# Mutating a nanobody against the archaeal DNA-binding protein TES1_1155

The site on TES1_1155 poses a problem of mixed chemistry. Its helices and connecting loop present greasy leucines and isoleucines among glutamines, lysines and arginines. A binder has to cover the hydrocarbon while leaving the neighboring polar groups with water or a suitable partner.

Target sequence: MAEDIEEIRKRKLMELQRRLAEQQKAEEEAARQQAELEAQIQAILRRILTPEARERLARVKLVRPELAQQVELILVQLYQTGQIREKIDDMKLKKILAQIDARTRREFRIKW

Starting nanobody: EVQLVESGGGLVQAGGSLRLSCVASGISLDDNWTAWYRQPPGNERDWVATILLGIEFYADSVKGRFTVSRDNAKNTLYLQMNSLEPEDTATYYCWDGSHSIWGQGTLVTVSS

The predicted pose of the binder on its target:
Amino acid sequence: MAEDIEEIRKRKLMELQRRLAEQQKAEEEAARQQAELEAQIQAILRRILTPEARERLARVKLVRPELAQQVELILVQLYQTGQIREKIDDMKLKKILAQIDARTRREFRIKW
Amino acid sequence: EVQLVESGGGLVQAGGSLRLSCVASGISLDDNWTAWYRQPPGNERDWVATILLGIEFYADSVKGRFTVSRDNAKNTLYLQMNSLEPEDTATYYCWDGSHSIWGQGTLVTVSS
Repeated sequence: MAEDIEEIRKRKLMELQRRLAEQQKAEEEAARQQAELEAQIQAILRRILTPEARERLARVKLVRPELAQQVELILVQLYQTGQIREKIDDMKLKKILAQIDARTRREFRIKW
Repeated sequence: EVQLVESGGGLVQAGGSLRLSCVASGISLDDNWTAWYRQPPGNERDWVATILLGIEFYADSVKGRFTVSRDNAKNTLYLQMNSLEPEDTATYYCWDGSHSIWGQGTLVTVSS
């Protein structure tokens, strides 16, 4: 009977350790898939943005990651639909950022 | 029911101008991702111009000669084509990216 309590305690500890390992494995796989997606996005951006535009987007991503992500999605979609034939320069990227930023700020004000 | 209907095509002499219209019903073109494509006789459909968030993109072959615009009050996308060349002969299609729909096309023939 004393054996039952200690054995139950050991089984519960092993079960917890197993669940933590499974969770860690799932987290590692999700992180790998996200890194692969990000690498694909960055490869497209290198093809369609001038170096100056890429630097600007990288700076925006540090301060406003949600804004940068919206811009990256739009640019990838334009590339995938064949609607970009020449690289987007810094001037045009600034316009895209400004347009999306303006919509984000309008939505923020409306929630007030 | 969502529809895009192009109009304004026809026969024009080289060097001439023509304005195409694309009237949308069942959707609003306001802030939509919309574009013009063209299919020359015997060739694949090729991208011409895009409006996205008020920002205009053009294929190199039409840059400086064609202008895309939108009239939100009429729910209409326009393509102003100037300095037309025989190579511009094609069926022109309106495309909406939000719903992935095409119009039926309007034929433009540019004679030498």

All structures and binding effects described here are inferred by computation, not observed in experiments. Residues are numbered sequentially along each chain, without an antibody numbering scheme. Each mutant is made from, and compared with, the best design so far, called the template. Mutations are always in the nanobody.

1. Asp30→Gly, Trp33→Ile and Leu52→Tyr together are predicted to weaken binding greatly. In the template, Trp33 lies against target Gln77, Leu78, Thr81 and Gln83 and hydrogen-bonds to Gln83, Leu52 rests on target Leu78, and Asp30 has no stable partner. The mutant has no reliable docked position. Isoleucine lacks the indole's breadth and hydrogen-bond donor, which may contribute.

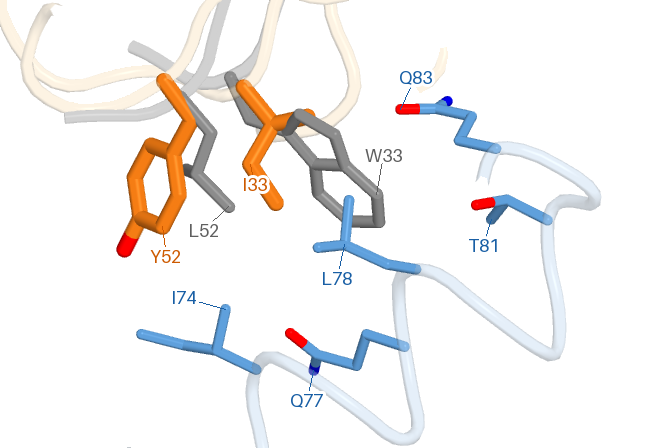
Trp33→Ile and Leu52→Tyr, overlaid on the template's pose near target Gln77, Leu78 and Gln83, with old side chains gray, new ones orange and target residues blue. The close-ups each come from a single predicted structure, whose polar contacts are dashed; the text goes by what most predictions agree on, which may be fewer bonds.

2. The calculation strongly disfavors Asp31→Trp with Thr50→Asn. Asp31 forms a salt bridge with target Arg103, while Thr50 both touches and hydrogen-bonds to target Gln83. The mutant cannot be placed with confidence, so its contacts are unknown, but tryptophan has no charge to pair with arginine.

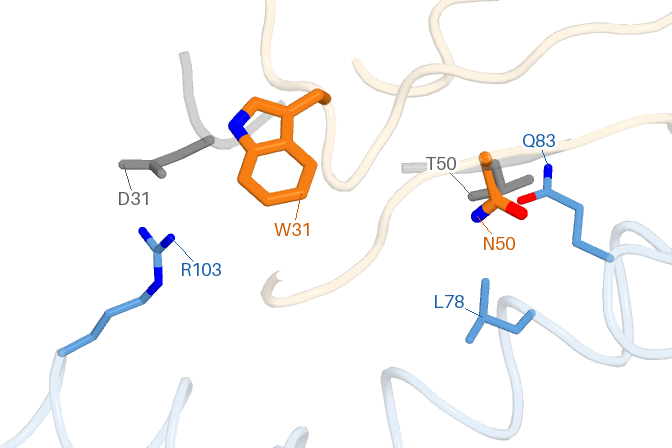
Asp31→Trp and Thr50→Asn, overlaid on the template's pose near target Gln83 and Arg103.

3. Ala35→Ser with Leu52→Ile is expected to enhance affinity. Ser35 only grazes target Gln83, as alanine does, and residue 52 trades packing on target Leu78 for a light touch on Ile74. Nanobody Tyr37 loses its hydrogen bonds to target Thr81 and Gln83, and Thr50 stops packing on Gln83. These contacts do not explain the gain. Both mutations enter the template.

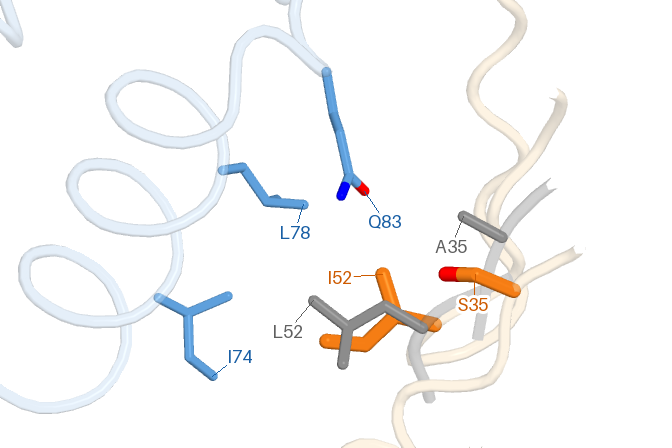
Leu52→Ile and Ala35→Ser with target Ile74, Leu78 and Gln83.

4. Combining Asp31→Asn, Ser35→Trp and Phe57→Ala is expected to reduce affinity sharply. In the current template, Asp31 pairs with target Arg106 and hydrogen-bonds through its backbone to Arg103, while Phe57 covers target Leu78 and Ile88. No dependable pose emerges. Lost charge, lost hydrophobic cover and crowding at position 35 are all possible causes.

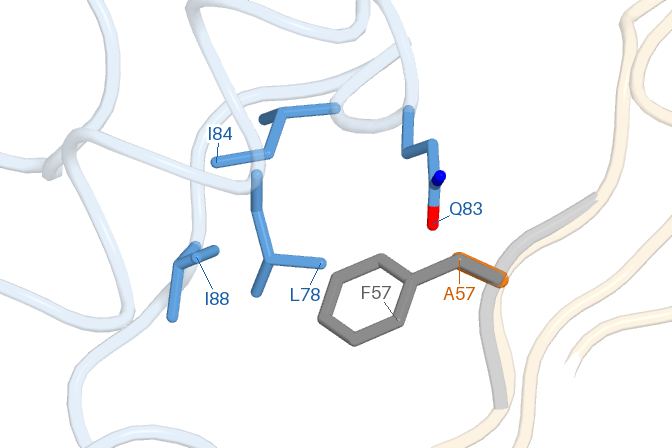
Phe57→Ala, overlaid on the template's pose near target Leu78, Ile84 and Ile88.

5. Ser35→Asp with Leu53→Ile is strongly disfavored by the calculation. Ser35 brushes target Gln83, and Leu53 sits against target Gln99 and Ile100. The mutant's placement is uncertain. Aspartate may be costly to shield from water, and isoleucine, branching closer to the backbone, may fit the helix differently.

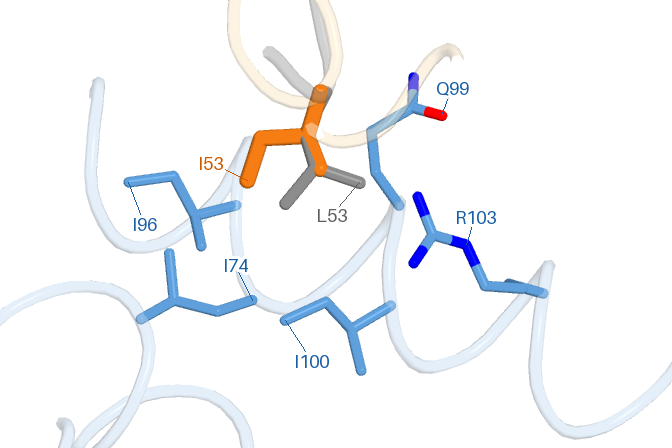
Leu53→Ile, overlaid on the template's pose near target Gln99 and Ile100.

6. Trp33→Thr and Ile52→Arg are predicted to weaken binding severely. They remove the ring lying on target Gln77, Leu78 and Gln83 and introduce a charge where Ile52 approaches target Ile74. With no trustworthy complex to inspect, a poor match to these hydrophobic residues is only an inference.

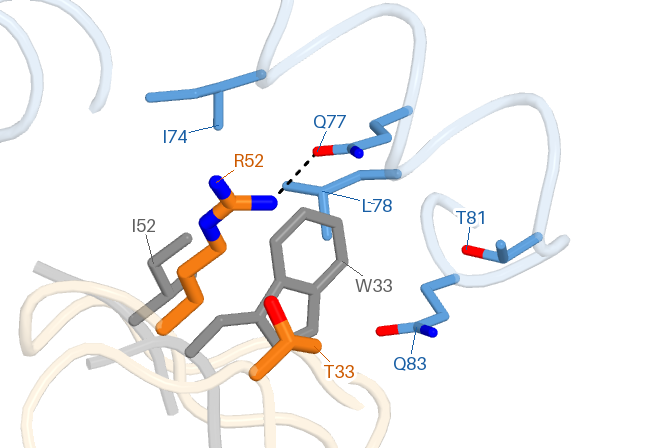
Trp33→Thr and Ile52→Arg with target Ile74, Gln77, Leu78 and Gln83.

7. For Trp33→Ile, Thr34→Asn and His99→Thr, the expected reduction in affinity is large. Of the original residues, only Trp33 touches the target steadily, at Gln77, Leu78 and Gln83. The mutant docks unreliably. Losing the indole may matter, although the other mutations could alter the nanobody's loops.

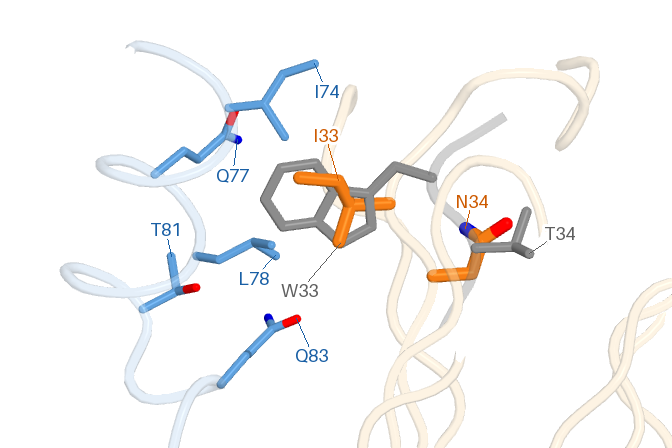
Trp33→Ile and Thr34→Asn with target Gln77, Leu78 and Gln83.

8. The calculation strongly disfavors Asp31→Gln, Asn32→Tyr and Phe57→Tyr. Glutamine cannot keep the salt bridge to target Arg106, and a large ring replaces Asn32, which just reaches target Arg103. Tyr57 adds a hydroxyl to the ring that covers target Leu78 and Ile88, perhaps an awkward place for a polar group. No convincing pose is found.

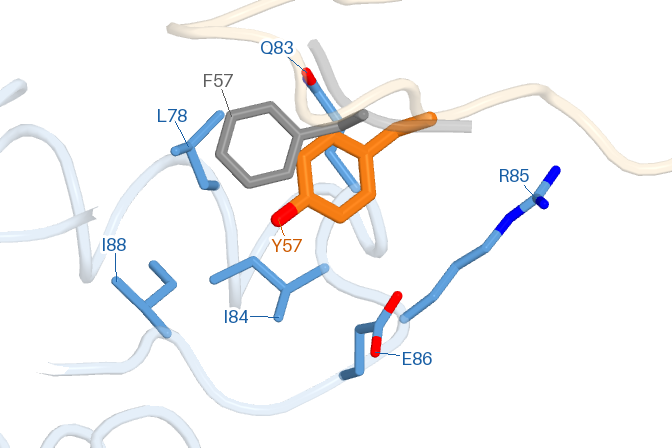
Phe57→Tyr with target Leu78, Ile84 and Ile88.

9. Asp31→Tyr, Ser35→Gly and Phe57→Ile are predicted to make binding much weaker. The mutant gives up the charge facing target Arg106, the small side chain near target Gln83 and the ring on target Leu78 and Ile88. Its binding geometry is unresolved, and the three effects cannot be separated.

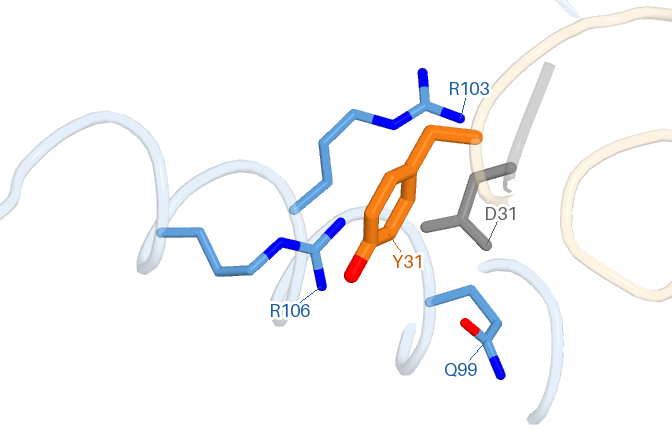
Asp31→Tyr, overlaid on the template's pose near target Gln99, Arg103 and Arg106.

10. Asp31→Tyr, Trp33→Arg and Leu53→Tyr are predicted to strengthen binding. Tyr31 lies against target Gln99, Arg103 and Arg106, while nanobody Asp30 takes over the salt bridge to Arg106. Arg33 replaces tryptophan's packing with a hydrogen bond to target Gln77. Tyr53 keeps leucine's contacts with target Gln99 and Ile100, extends to Ile74 and Ile96, and hydrogen-bonds to Arg103. Tyrosine plausibly suits this mixed surface because its ring covers hydrocarbon while its hydroxyl can meet polar groups. No single mutation can take the credit, and Tyr31 also appears in mutant 9, so context matters. All three join the template.

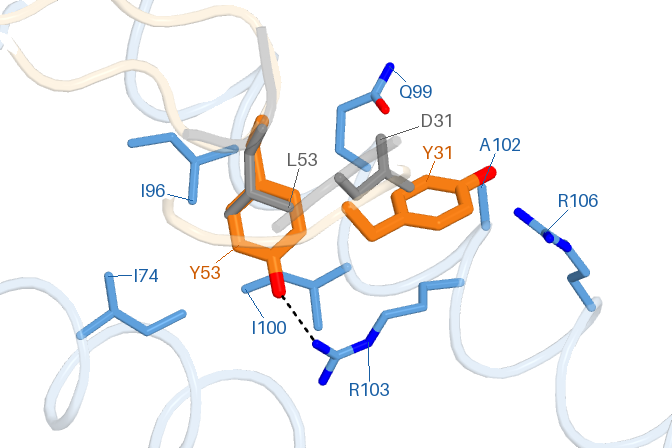
Leu53→Tyr and Asp31→Tyr with target Ile74, Ile96, Gln99, Ile100, Arg103 and Arg106.

11. Ser35→Asp with Tyr53→Met is expected to reduce affinity greatly. Methionine offers neither the flat ring that spans target Ile74, Ile96 and Ile100 nor a hydroxyl for target Arg103. As in mutant 5, aspartate near target Gln83 accompanies an uncertain pose, but both mutants also alter position 53, so the cause stays open.

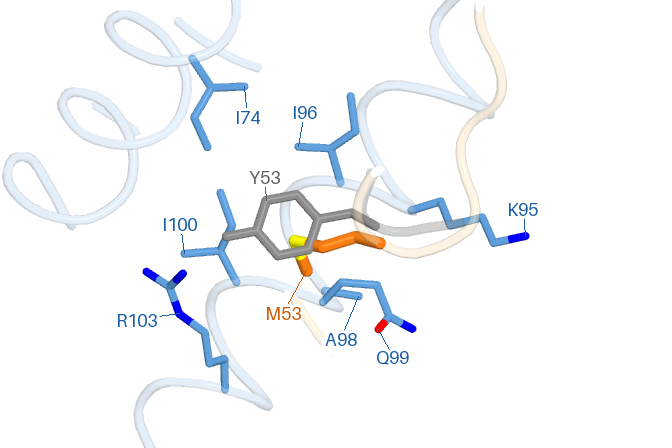
Tyr53→Met, overlaid on the template's pose near target Ile74, Ile96, Ile100 and Arg103.

12. Arg33→Lys, Thr50→Ile and Tyr53→Phe are strongly disfavored by the calculation. The original residues hydrogen-bond to target Gln77, Gln83 and Arg103, respectively. Isoleucine and phenylalanine lack hydroxyls, and lysine has a different reach and geometry. The mutant finds no clear pose, suggesting that similar shape or charge is not enough.

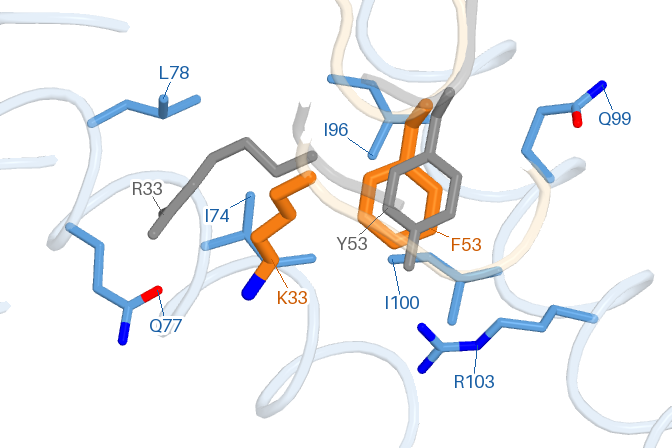
Tyr53→Phe and Arg33→Lys, overlaid on the template's pose near target Gln77, Ile100 and Arg103.

13. With Tyr31→Pro and Ile55→Thr, binding is predicted to weaken substantially. Proline removes the ring on target Gln99, Arg103 and Arg106 and constrains the backbone. Threonine is smaller and more polar than Ile55, which nestles against target Lys92, Lys95 and Ile96. Either could explain why the docking is unreliable.

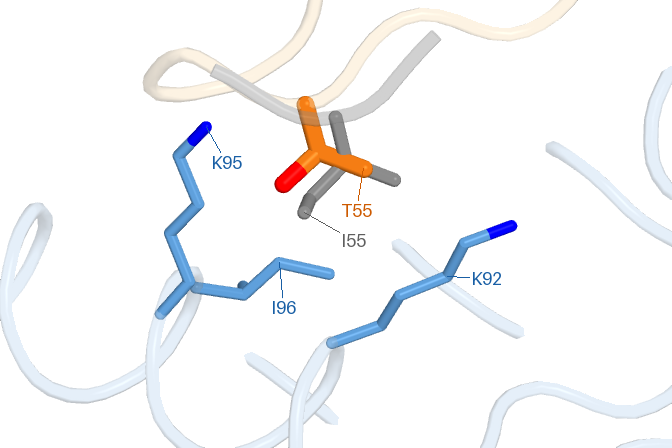
Ile55→Thr with target Lys92, Lys95 and Ile96.

14. Tyr31→Lys with Gly54→Ser is expected to reduce affinity by a wide margin. Lys31 only skims target Arg103 and Glu107, replacing tyrosine's broad contact and bringing positive charge near arginine. Ser54 hydrogen-bonds to target Gln99, in place of glycine's backbone bond to Lys95. Nanobody Tyr53 also leaves target Ile74 and Ile96, and Phe57 leaves Ile88. The new bond apparently cannot repay the lost packing.

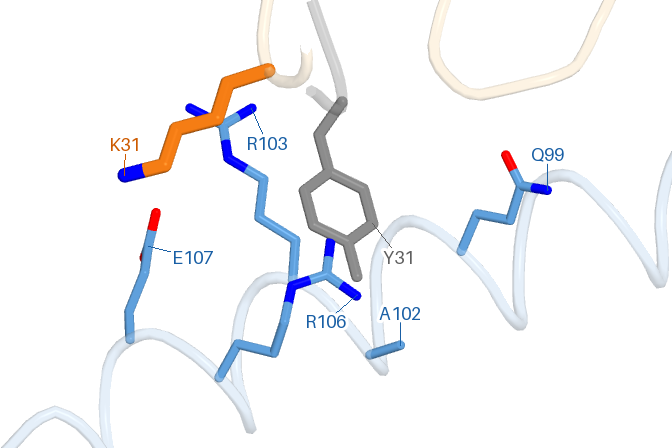
Tyr31→Lys with target Gln99, Arg103, Arg106 and Glu107.

15. The calculation strongly disfavors Tyr31→Gln, Gly54→Ser and Phe57→Pro. These remove the rings on target Gln99, Arg103 and Arg106 and on target Leu78, Ile84 and Ile88. They also replace the glycine bonded to target Lys95. The pose is indeterminate, possibly because both packing and loop shape suffer.

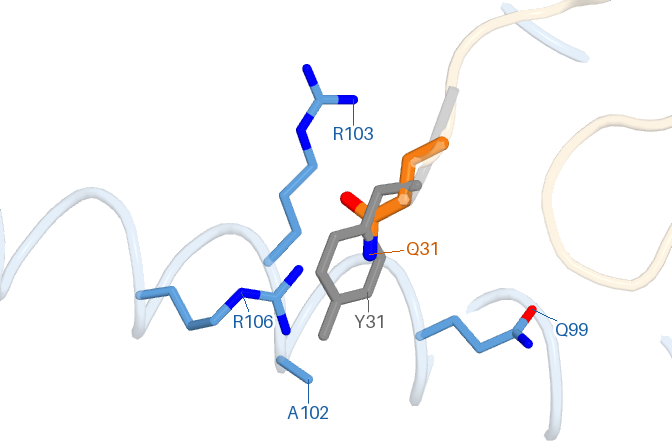
Tyr31→Gln with target Gln99, Arg103 and Arg106.

16. Tyr31→His and Arg33→Gln are predicted to weaken binding markedly. The smaller His31 still packs against target Arg103 but no longer against Gln99 or Arg106. Gln33 hydrogen-bonds to target Gln83 instead of Gln77, and nanobody Tyr53 loses target Ile96. Reduced coverage of the helix is a plausible reason.

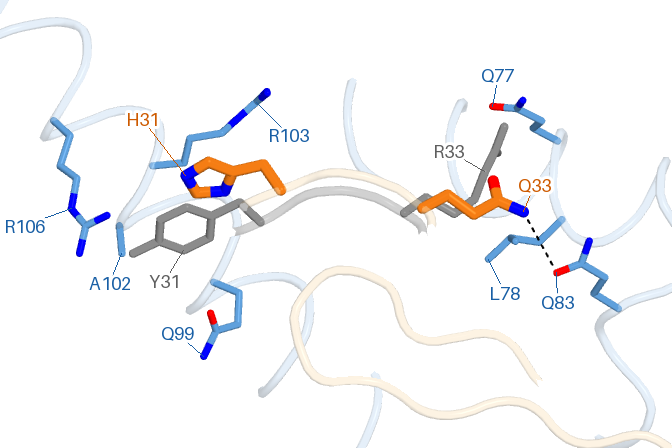
Tyr31→His and Arg33→Gln with target Gln77, Gln83, Gln99, Arg103 and Arg106.

The best design overall is mutant 10, carrying Asp31→Tyr, Trp33→Arg, Ala35→Ser, Leu52→Ile and Leu53→Tyr. It is predicted to bind far more strongly than the starting nanobody, with moderate confidence in the modelled interface.

Final nanobody: EVQLVESGGGLVQAGGSLRLSCVASGISLDYNRTSWYRQPPGNERDWVATIIYGIEFYADSVKGRFTVSRDNAKNTLYLQMNSLEPEDTATYYCWDGSHSIWGQGTLVTVSS

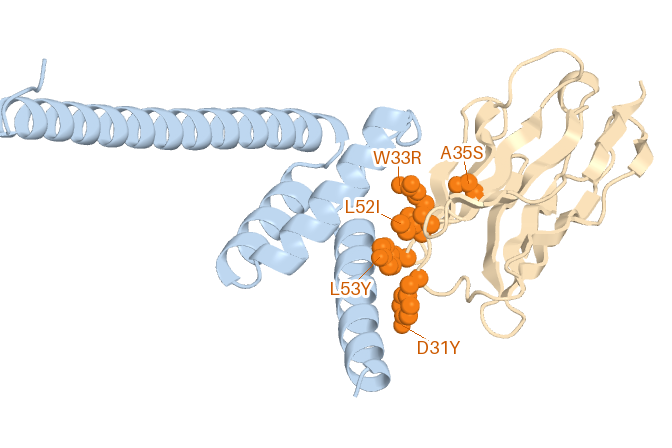
The whole final complex, with the target pale blue, the nanobody pale orange and side chains that differ from the start as orange spheres.

For this target, the predictions favor broad packing bordered by polar partners. CDR2 supplies the hydrophobic center: Tyr53 on target Ile74, Ile96 and Ile100, Ile52 on Ile74, Ile55 against Lys92, Lys95 and Ile96, and Phe57 on Leu78, Ile84 and Ile88. In CDR1, they favor tyrosine at 31 across the target's Arg103 and Arg106, with acidic Asp30 beside it. Nanobody Arg33, Thr50, Tyr53 and the Gly54 backbone provide hydrogen bonds to target Gln77, Gln83, Arg103 and Lys95, respectively. In the framework, Trp47 rests on target Gln83 and Arg85, while Asp60 and Lys63 pair with target Arg85 and Glu86.

The predictions disfavor mutants that give up the rings at 31, 53 or 57, put bulk or negative charge at 35, replace Gly54, make 52 or 55 polar, or remove the hydroxyl at 50. Because every mutant combines mutations, these preferences describe combinations, and each residue's own contribution remains an inference.